# An antibody Fv against a Chloroflexota nucleotidyltransferase domain

The target is a polymerase beta nucleotidyltransferase domain-containing protein from unclassified Chloroflexota.

Target sequence: MRDALPKLSRRRRAALRARYGLASATLFGSAARGQLGPASDIDVAVRFSGPPKLRDLLDLERELEDAFDRDVDIVLQDSVKPRLRREIERSGVPLLP

Starting Fv, numbered sequentially along each chain: VH: QVQLVESGGGVVQPGRSLRLSCASSGFGFSSAIFHWVRQPPGKGLEWVAFIGYKDGLKYYSDSVKGRFTISRDNSKNTVYLQMNSLRAEDTALYYCARTDLDDYYNLPLPYWGQGTLVTVSS VL: EIVLTQSPSSLSASVQDRVTITCRASQVVENELAWFQQKPGKAPKLLIYAASNLQSGVPSRFRGSGSGTDFTLTISSLQPEDFATYYCQQYYIVPLTFGGGTKVDIK

In silico complex, binder last:
């Protein structure tokens, strides 16, 4: 059985975009395939509108963990290997539509 | 008290690979972030990469992006640097550096290892 | 990436001299700038963080100042153990970067 992820509110999505300068945030991996186990980490690929602050990279991961109440793994979408990038593009679920 | 010990350096030919390890002692490994910083002989310091609290959040300098991979194994208290397609300009003493959560905001790199030497030559 | 330009690249000084080293960032880094000391054969040692905060165990003759793009490390009275190379580093924006270093030699 698979746990449903809490939806991020419109206010929280706007706050994340503004606070962190996010161009996009996309679920991938087991969460995006509907195969998220009860204790599985959530995989999120992000893009920033400009060069990110070091502090923001670390704070964003923690803030998403609070929002989803489980571990979140963030990757930089433009820095991943081509196979993973194609998975994100084909099968990813946007968190900030 | 944090201690960092790097290993895995050596002499290799261009195009070959090496894997560096950084064994970290001290409490709180899983909540620390780690960096690799290198120093070519007789030259200055160059930041190479960092890894966040987990194996997913990573960032690389442009000079190594696509060739080097940083990773961590929290069960072994160890950080790794996989170095592929090595070039002569990768010749350097490679340092591991650690920042604990409380130190991160104000103390970017308070803990350093002794370094491990990588020499890339024919 | 943010380029840090240190000046001078080297200097000669006598014990008890006042030494000033500058670091200029190509972009604003607010106060997220550190200073390191490195002696031959040893790892860098953190001296100053957040532009002006003295790291624990570092003598009070070391002082950091500046913000934004222009930063200074001052050693008010140089001691024999202070002959070393000094680096600035910004940790504001990835990728992190170091200055080119300033070698402080005995005159």
């Amino acid at each position: 059985m698979r746990d449903a992820l809490p939806k991020l509110s419109r206010r929280r999505r706007a706050a994340l975009r503004a606070r962190y300068g996010l161009a996009s945030a996309t679920l991938f991996g087991s969460a995006a395939r509907g195969q998220l186990g009860p204790a599985s980490d959530i995989d999120v690929a992000v893009r920033f509108s400009g060069p990110p602050k070091l502090r923001d990279l670390l704070d964003l991961e923690r803030e998403l963990e609070d929002a989803f109440d489980r571990d979140v793994d963030i990757v930089l979408q433009d820095s991943v290997k081509p196979r993973l990038r194609r998975e994100i593009e084909r099968s990813g679920v946007p968190l900030l539509p | 008290q944090v201690q960092l010990v790097e290993s895995g350096g050596g002499v290799v030919q261009p195009g070959r690979s090496l894997r560096l390890s950084c064994a970290s002692s001290g409490f709180g490994f899983s909540s620390a972030i780690f960096h690799w910083v290198r120093q070519p002989p007789g030259k200055g310091l160059e930041w190479v990469a960092f890894i966040g609290y987990k194996d997913g959040l990573k960032y690389y300098s442009d000079s190594v992006k696509g060739r080097f991979t940083i990773s961590r194994d929290n069960s072994k208290n160890t950080v790794y640097l996989q170095m592929n397609s090595l070039r002569a300009e990768d010749t350097a003493l490679y340092y591991c550096a650690r920042t604990d959560l409380d130190d991160y905001y104000n103390l970017p790199l308070p803990y350093w290892g002794q370094g491990t030497l990588v020499t890339v030559s024919s | 990436e943010i380029v840090l330009t240190q000046s001078p690249s080297s200097l000669s000084a006598s014990v008890q001299d006042r030494v000033t080293i500058t670091c200029r960032a190509s972009q604003v880094v607010e106060n997220e700038l550190a200073w390191f000391q490195q002696k031959p054969g040893k790892a860098p040692k953190l001296l100053i963080y957040a532009a002006s905060n003295l790291q624990s165990g570092v003598p009070s003759r070391f002082r950091g100042s500046g913000s934004g793009t222009d930063f200074t490390l001052t050693i008010s009275s140089l001691q024999p153990e202070d002959f070393a190379t000094y680096y600035c580093q910004q940790y504001y924006i990835v990728p992190l970067t170091f200055g080119g270093g300033t070698k402080v030699d005995i005159k």

All structures and binding effects here are computational predictions, and none comes from experiment.

## Round 1: heavy Ser30→Thr, Tyr105→Gly and Pro108→Ala

The thing to know about heavy Ser30→Thr, Tyr105→Gly and Pro108→Ala is that together they strengthen the predicted interaction with the target. In CDR-H3, Tyr105 only grazes target Arg55, whereas the glycine hydrogen-bonds to it through the backbone. Positions 30 and 108 make no lasting contact before or after, and heavy Leu57 loses its packing against target Leu58. Glycine may let the loop approach Arg55, but no single mutation can be credited. All three enter the running best.

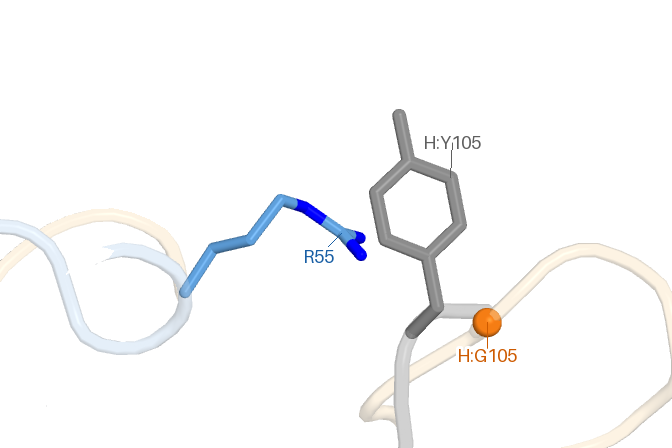
Heavy Tyr105→Gly beside target Arg55, with the old side chain in gray, the new in orange and target residues in blue. Throughout, dashed lines are the polar contacts of just the one model drawn; some don't hold up in repeat predictions, and the text doesn't count them.

## Round 2: heavy Thr99→Val

With heavy Thr99→Val, predicted binding holds steady. Valine replaces a hydroxyl with a methyl at a CDR-H3 position where neither residue engages the target. Heavy Tyr59 picks up a contact with target Leu57, to no evident benefit, and threonine stays.

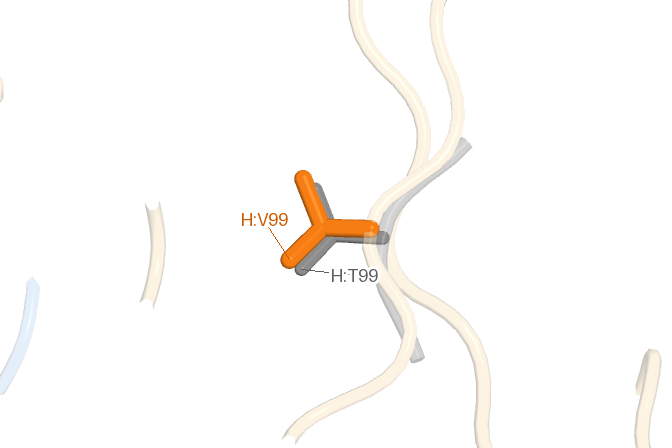
Heavy Thr99→Val, with no target residue near enough to draw.

## Round 3: light Val94→Met

Light Val94→Met makes predicted binding stronger. Both CDR-L3 residues form a main-chain hydrogen bond with target Pro52 and rest against Pro52, Leu54 and Leu57. Since the partners are unchanged, the longer, more flexible methionine may simply fit this nonpolar patch better. Elsewhere, heavy Lys54 gains a hydrogen bond to the backbone of target Val72, while heavy Leu57 loses side-chain contact with target Ile74. Methionine is carried forward.

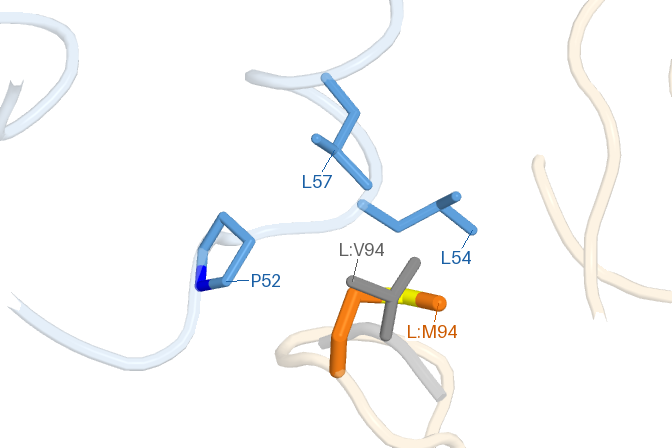
Light Val94→Met with target Pro52, Leu54 and Leu57.

## Round 4: light Tyr92→Ala

Our calculations indicate that light Tyr92→Ala is neutral toward complex formation. The CDR-L3 tyrosine lies against target Lys53 and hydrogen-bonds to it. Alanine gives up both interactions but keeps the main-chain hydrogen bond to target Leu54, and heavy Tyr53 gains contact with target Leu58. The backbone may therefore matter more here than the ring. The running best retains tyrosine.

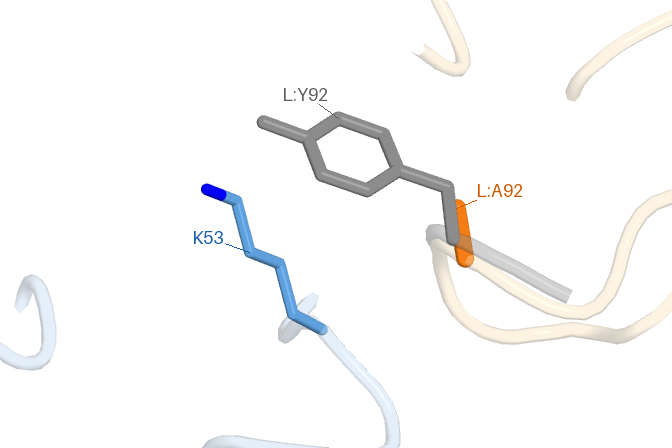
Light Tyr92→Ala beside target Lys53.

## Round 5: heavy Tyr59→Phe

Against the target, the heavy Tyr59→Phe variant is predicted to perform on par with the running best. Either ring at this CDR-H2 position packs against target Pro52 and Leu76. These partners are nonpolar, so the hydroxyl appears dispensable. The mutation is not kept.

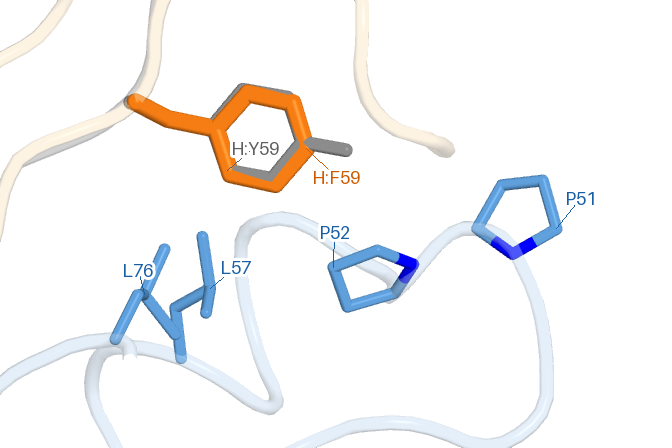
Heavy Tyr59→Phe among target Pro51, Pro52, Leu57 and Leu76.

## Round 6: heavy Gly56→Ser

The thing to know about heavy Gly56→Ser is that it strengthens the modelled interaction. The CDR-H2 glycine merely brushes Ile74 and Val75 on a target strand. Serine sits against Asp73 and hydrogen-bonds to the backbone of Ile74, which heavy Leu57 already holds through its main chain. A small polar side chain plausibly suits the exposed backbone groups of a strand edge. Nearby, target Leu58 gains contact with heavy Tyr53 and loses it with heavy Phe50. Serine joins the running best.

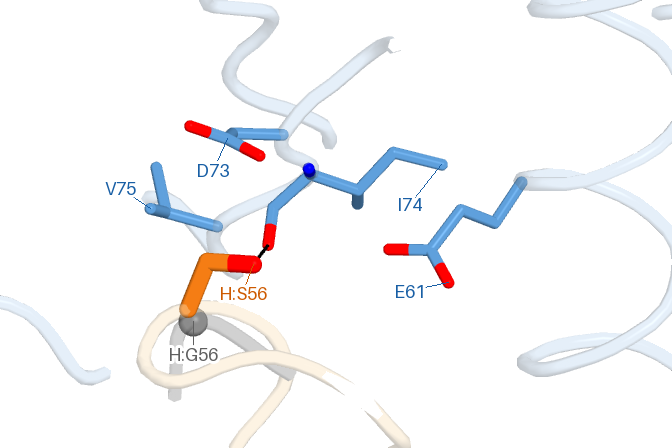
Heavy Gly56→Ser with target Glu61, Asp73, Ile74 and Val75.

## Round 7: heavy Leu57→Phe

With heavy Leu57→Phe, predicted binding weakens. The CDR-H2 leucine packs against the target's own Leu57 and pairs its backbone with target Ile74. Phenylalanine preserves both interactions and adds packing against Ile74 and Leu76, while heavy Phe50 also reaches target Leu57. These contacts do not explain the decline, although a rigid ring may fit awkwardly between the target's helix and strand. Leucine stays.

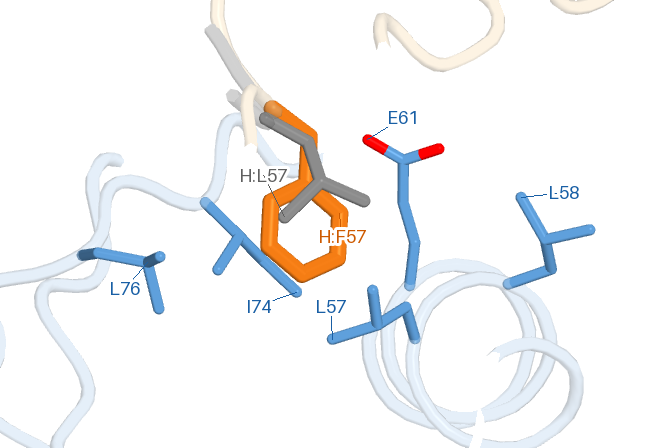
Heavy Leu57→Phe among target Leu57, Leu58, Glu61, Ile74 and Leu76.

## Round 8: heavy Tyr53→Phe, Ser56→Arg and Lys58→Asn

Heavy Tyr53→Phe, Ser56→Arg and Lys58→Asn, all in CDR-H2, together make predicted binding weaker. Position 53 still touches target Leu58, and position 58 remains at the fringe near target Leu76. Arg56 stretches across target Phe28, Asp73 and Val75 and forms a salt bridge with Asp43. However, the serine's hydrogen bond to target Ile74 disappears, as does the main-chain bond from heavy Leu57. The salt bridge may be poor compensation for releasing the strand, though the mutations cannot be separated here. None is kept.

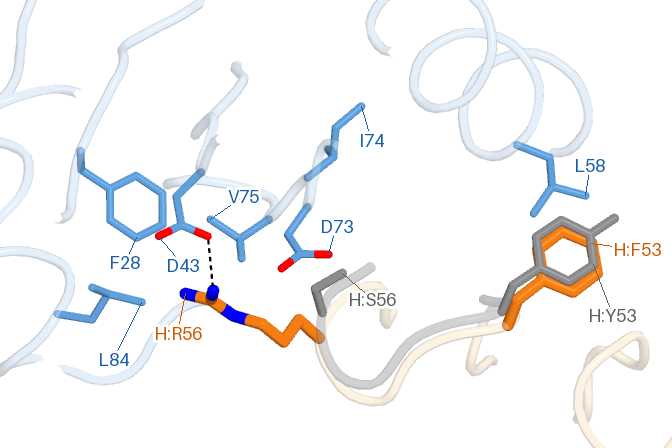
Heavy Ser56→Arg and Tyr53→Phe with target residues including Phe28, Asp43, Leu58, Asp73 and Ile74.

## Round 9: light Ile93→Gly

Our calculations indicate that light Ile93→Gly neither favors nor disfavors complex formation. The CDR-L3 isoleucine leans on Pro51 and Lys53 in a target loop, whereas glycine only skims residues 52 to 54. That packing apparently contributes little, since the whole side chain can go without clear cost. Isoleucine remains in the running best.

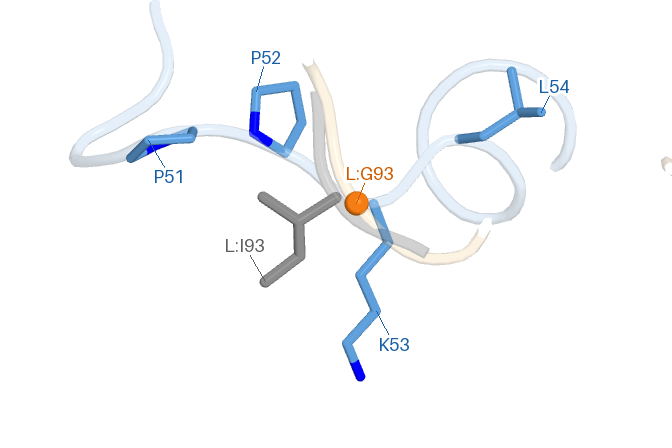
Light Ile93→Gly beside target Pro51, Pro52, Lys53 and Leu54.

## Round 10: heavy Leu57→Tyr

Against the target, the heavy Leu57→Tyr variant is predicted to perform worse than the running best. Tyrosine contacts target Leu57, Glu61 and Ile74 and hydrogen-bonds to the backbone of target Leu57, but the leucine's main-chain bond to Ile74 is lost. Heavy Lys54 trades its salt bridge with Asp73 for one with Glu61, and heavy Phe50 replaces Tyr53 against target Leu58. As with phenylalanine, the ring may be a poor fit, here apparently shifting the loop. The mutation is discarded.

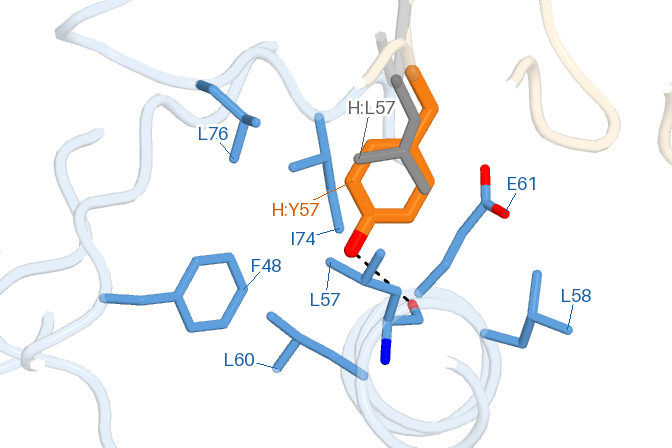
Heavy Leu57→Tyr with target residues including Leu57, Leu58, Glu61 and Ile74.

## Round 11: light Ile93→Val

The thing to know about light Ile93→Val is that it leaves the predicted interaction essentially alone. Valine is a carbon shorter and still reaches target Pro51 and Lys53. This is consistent with a position that tolerates even glycine. The running best is unchanged.

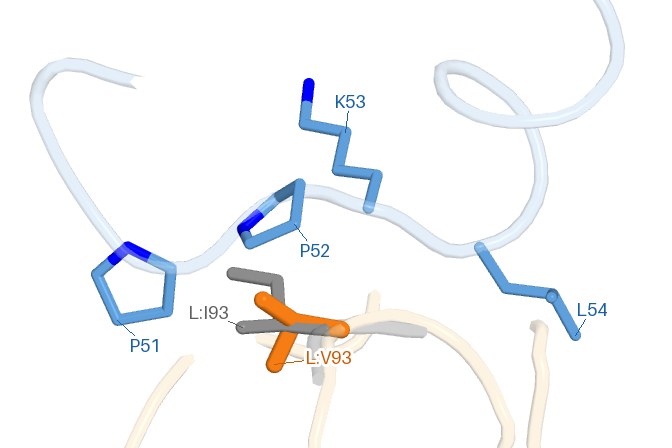
Light Ile93→Val next to target Pro51, Pro52, Lys53 and Leu54.

## Round 12: heavy Tyr53→Phe

With heavy Tyr53→Phe alone, computed binding holds steady. Tyrosine rests on Leu58 of the target helix, while phenylalanine only grazes Leu58 and Glu61. Neither the hydroxyl nor the closer packing seems essential, which points to the mutations at heavy 56 or 58 as the likelier cause of the loss in round 8. Tyrosine is retained.

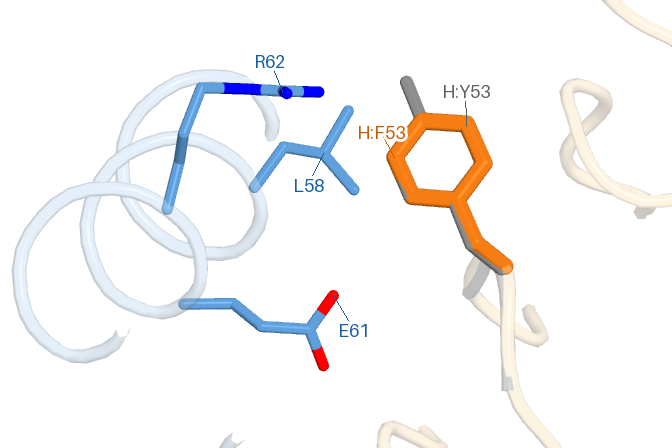
Heavy Tyr53→Phe near target Leu58, Glu61 and Arg62.

## Round 13: light Ile93→Leu

Light Ile93→Leu makes predicted binding no different. Moving the side chain's branch point preserves the contacts with target Pro51 and Lys53, again suggesting that this site makes few demands on side-chain shape. Isoleucine stays.

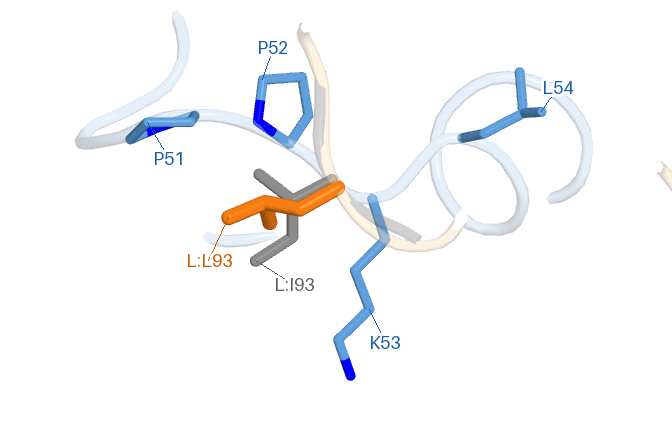
Light Ile93→Leu alongside target Pro51, Pro52, Lys53 and Leu54.

## Round 14: light Tyr91→Phe

Our calculations indicate that light Tyr91→Phe is neutral toward complex formation. Both rings at this CDR-L3 position make only glancing contact with target Leu54, so the hydroxyl probably has little role at the interface. Light Leu96 gains packing against target Leu54 and heavy Leu107 loses it against target Leu58, with no clear net effect. The mutation is not adopted.

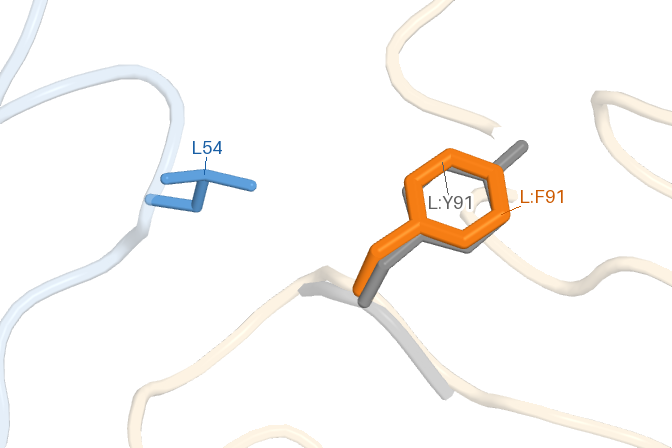
Light Tyr91→Phe near target Leu54.

## Round 15: heavy Lys54→Tyr

Against the target, the heavy Lys54→Tyr variant is expected to perform worse than the running best. The CDR-H2 lysine forms salt bridges with target Glu65 and Asp73 and hydrogen-bonds to the backbone of Val72. Tyrosine forfeits all of these and simply lies against Glu61, while heavy Phe50 gains contact with target Leu58. This acidic patch between helix and strand appears to need a positive charge, which a neutral ring cannot supply. Lysine stays.

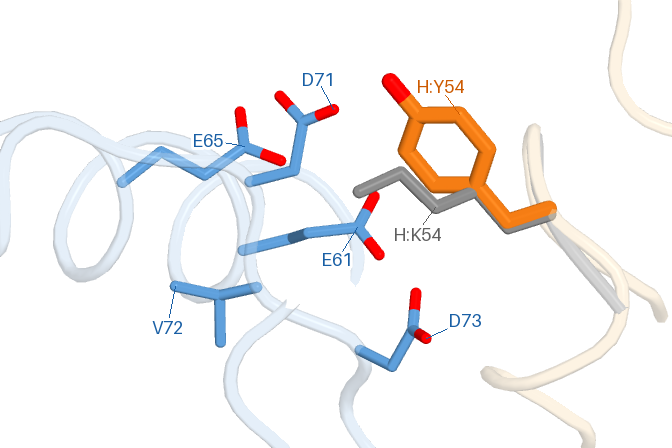
Heavy Lys54→Tyr with target Glu61, Glu65, Asp71, Val72 and Asp73.

## Round 16: heavy Tyr53→Phe, Ser56→Asn and Leu57→Lys

The thing to know about heavy Tyr53→Phe, Ser56→Asn and Leu57→Lys is that together they weaken the predicted interaction. Phe53 maintains contact with target Leu58. Asn56 leaves Asp73 and Ile74 to hydrogen-bond with Glu61. Lys57 forms a salt bridge with that glutamate, packs against target Leu57 and Ile74, and hydrogen-bonds to the backbone of target Leu57. Heavy Phe50 also gains contact with target Leu57 and Leu58.

Yet neither position 56 nor 57 now hydrogen-bonds to Ile74. As in round 8, new polar contacts seem unable to replace the hold on the strand, although the individual effects are unresolved. The running best stands.

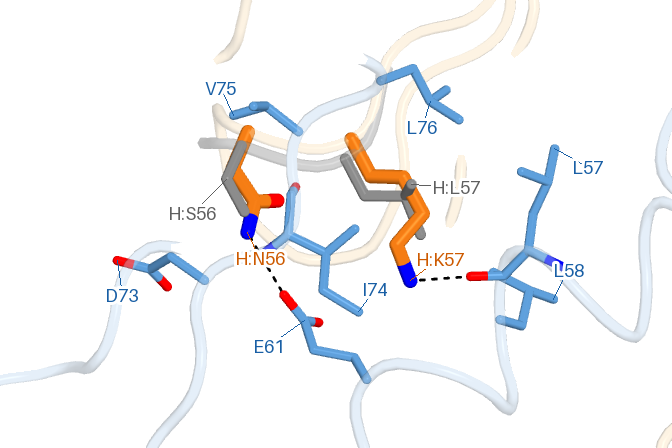
Heavy Leu57→Lys and Ser56→Asn with target residues including Leu57, Glu61, Asp73 and Ile74.

## Round 17: heavy Leu107→Phe, light Tyr92→Trp and light Ile93→Pro

With heavy Leu107→Phe, light Tyr92→Trp and light Ile93→Pro, predicted binding weakens. In CDR-H3, Phe107 meets the same target residues as leucine: Leu54, Arg55 and Leu58. In CDR-L3, Trp92 still rests on target Lys53 but loses the hydrogen bond to it, along with the main-chain bond to Leu54. Pro93 only skims the target loop, and light Met94 loses contact with target Leu57.

Alanine at 92 keeps that main-chain bond and is tolerated, so a disturbed CDR-L3 backbone, perhaps constrained by proline, is a plausible cause. The three mutations are not tested singly, and none is kept.

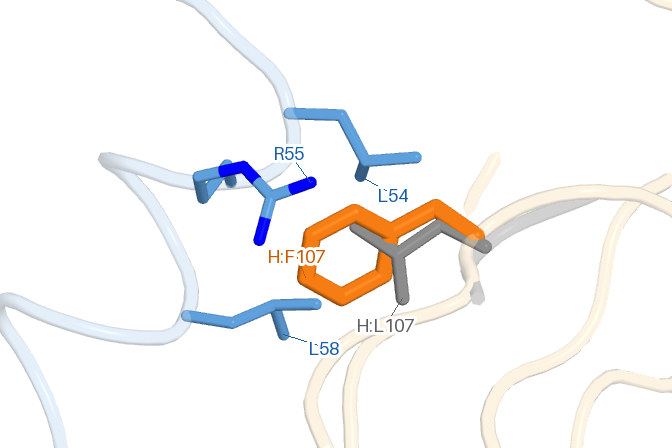
Heavy Leu107→Phe with target Leu54, Arg55 and Leu58.

## The final design

The best design overall is the one from round 6, carrying heavy Ser30→Thr, Gly56→Ser, Tyr105→Gly and Pro108→Ala, and light Val94→Met. It is predicted to bind far better than the starting design, and its interface is modelled with confidence.

Final sequence: VH: QVQLVESGGGVVQPGRSLRLSCASSGFGFTSAIFHWVRQPPGKGLEWVAFIGYKDSLKYYSDSVKGRFTISRDNSKNTVYLQMNSLRAEDTALYYCARTDLDDYGNLALPYWGQGTLVTVSS VL: EIVLTQSPSSLSASVQDRVTITCRASQVVENELAWFQQKPGKAPKLLIYAASNLQSGVPSRFRGSGSGTDFTLTISSLQPEDFATYYCQQYYIMPLTFGGGTKVDIK

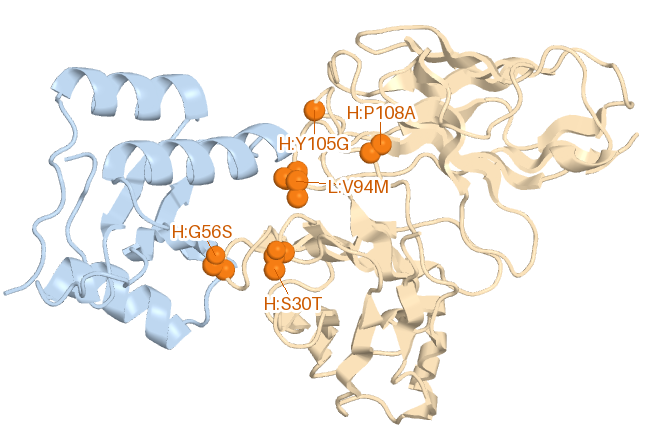
The whole final complex, with the target in pale blue, the binder in pale orange and side chains that differ from the start as orange spheres.

## What this target wants from a binder

The predictions favor a binder that covers the target's helical Leu54, Leu57 and Leu58 with nonpolar side chains and hydrogen-bonds to the backbone on either side. On the strand side, they favor a small polar serine at heavy 56 and leucine at heavy 57, both bonded to target Ile74. Beside them, the positive charge of heavy Lys54 suits target Glu65 and Asp73.

On the loop side, light 92 and 94 form main-chain bonds to target Leu54 and Pro52, and methionine is preferred to valine at 94. Heavy Ile33, Phe50 and Leu107 add nonpolar cover over the helix. Target Arg55 is met by light Glu32 and the backbone of heavy Gly105, though the glycine's benefit is seen only alongside two other mutations.

The predictions are largely indifferent to the hydroxyls of heavy Tyr53, heavy Tyr59 and light Tyr91, to alanine at light 92, and to glycine, valine or leucine at light 93. They disfavor aromatic rings at heavy 57, replacing the heavy 54 lysine with tyrosine, and combinations that break the backbone bonds to target Ile74 or Leu54, even when these bring extra packing or a new salt bridge.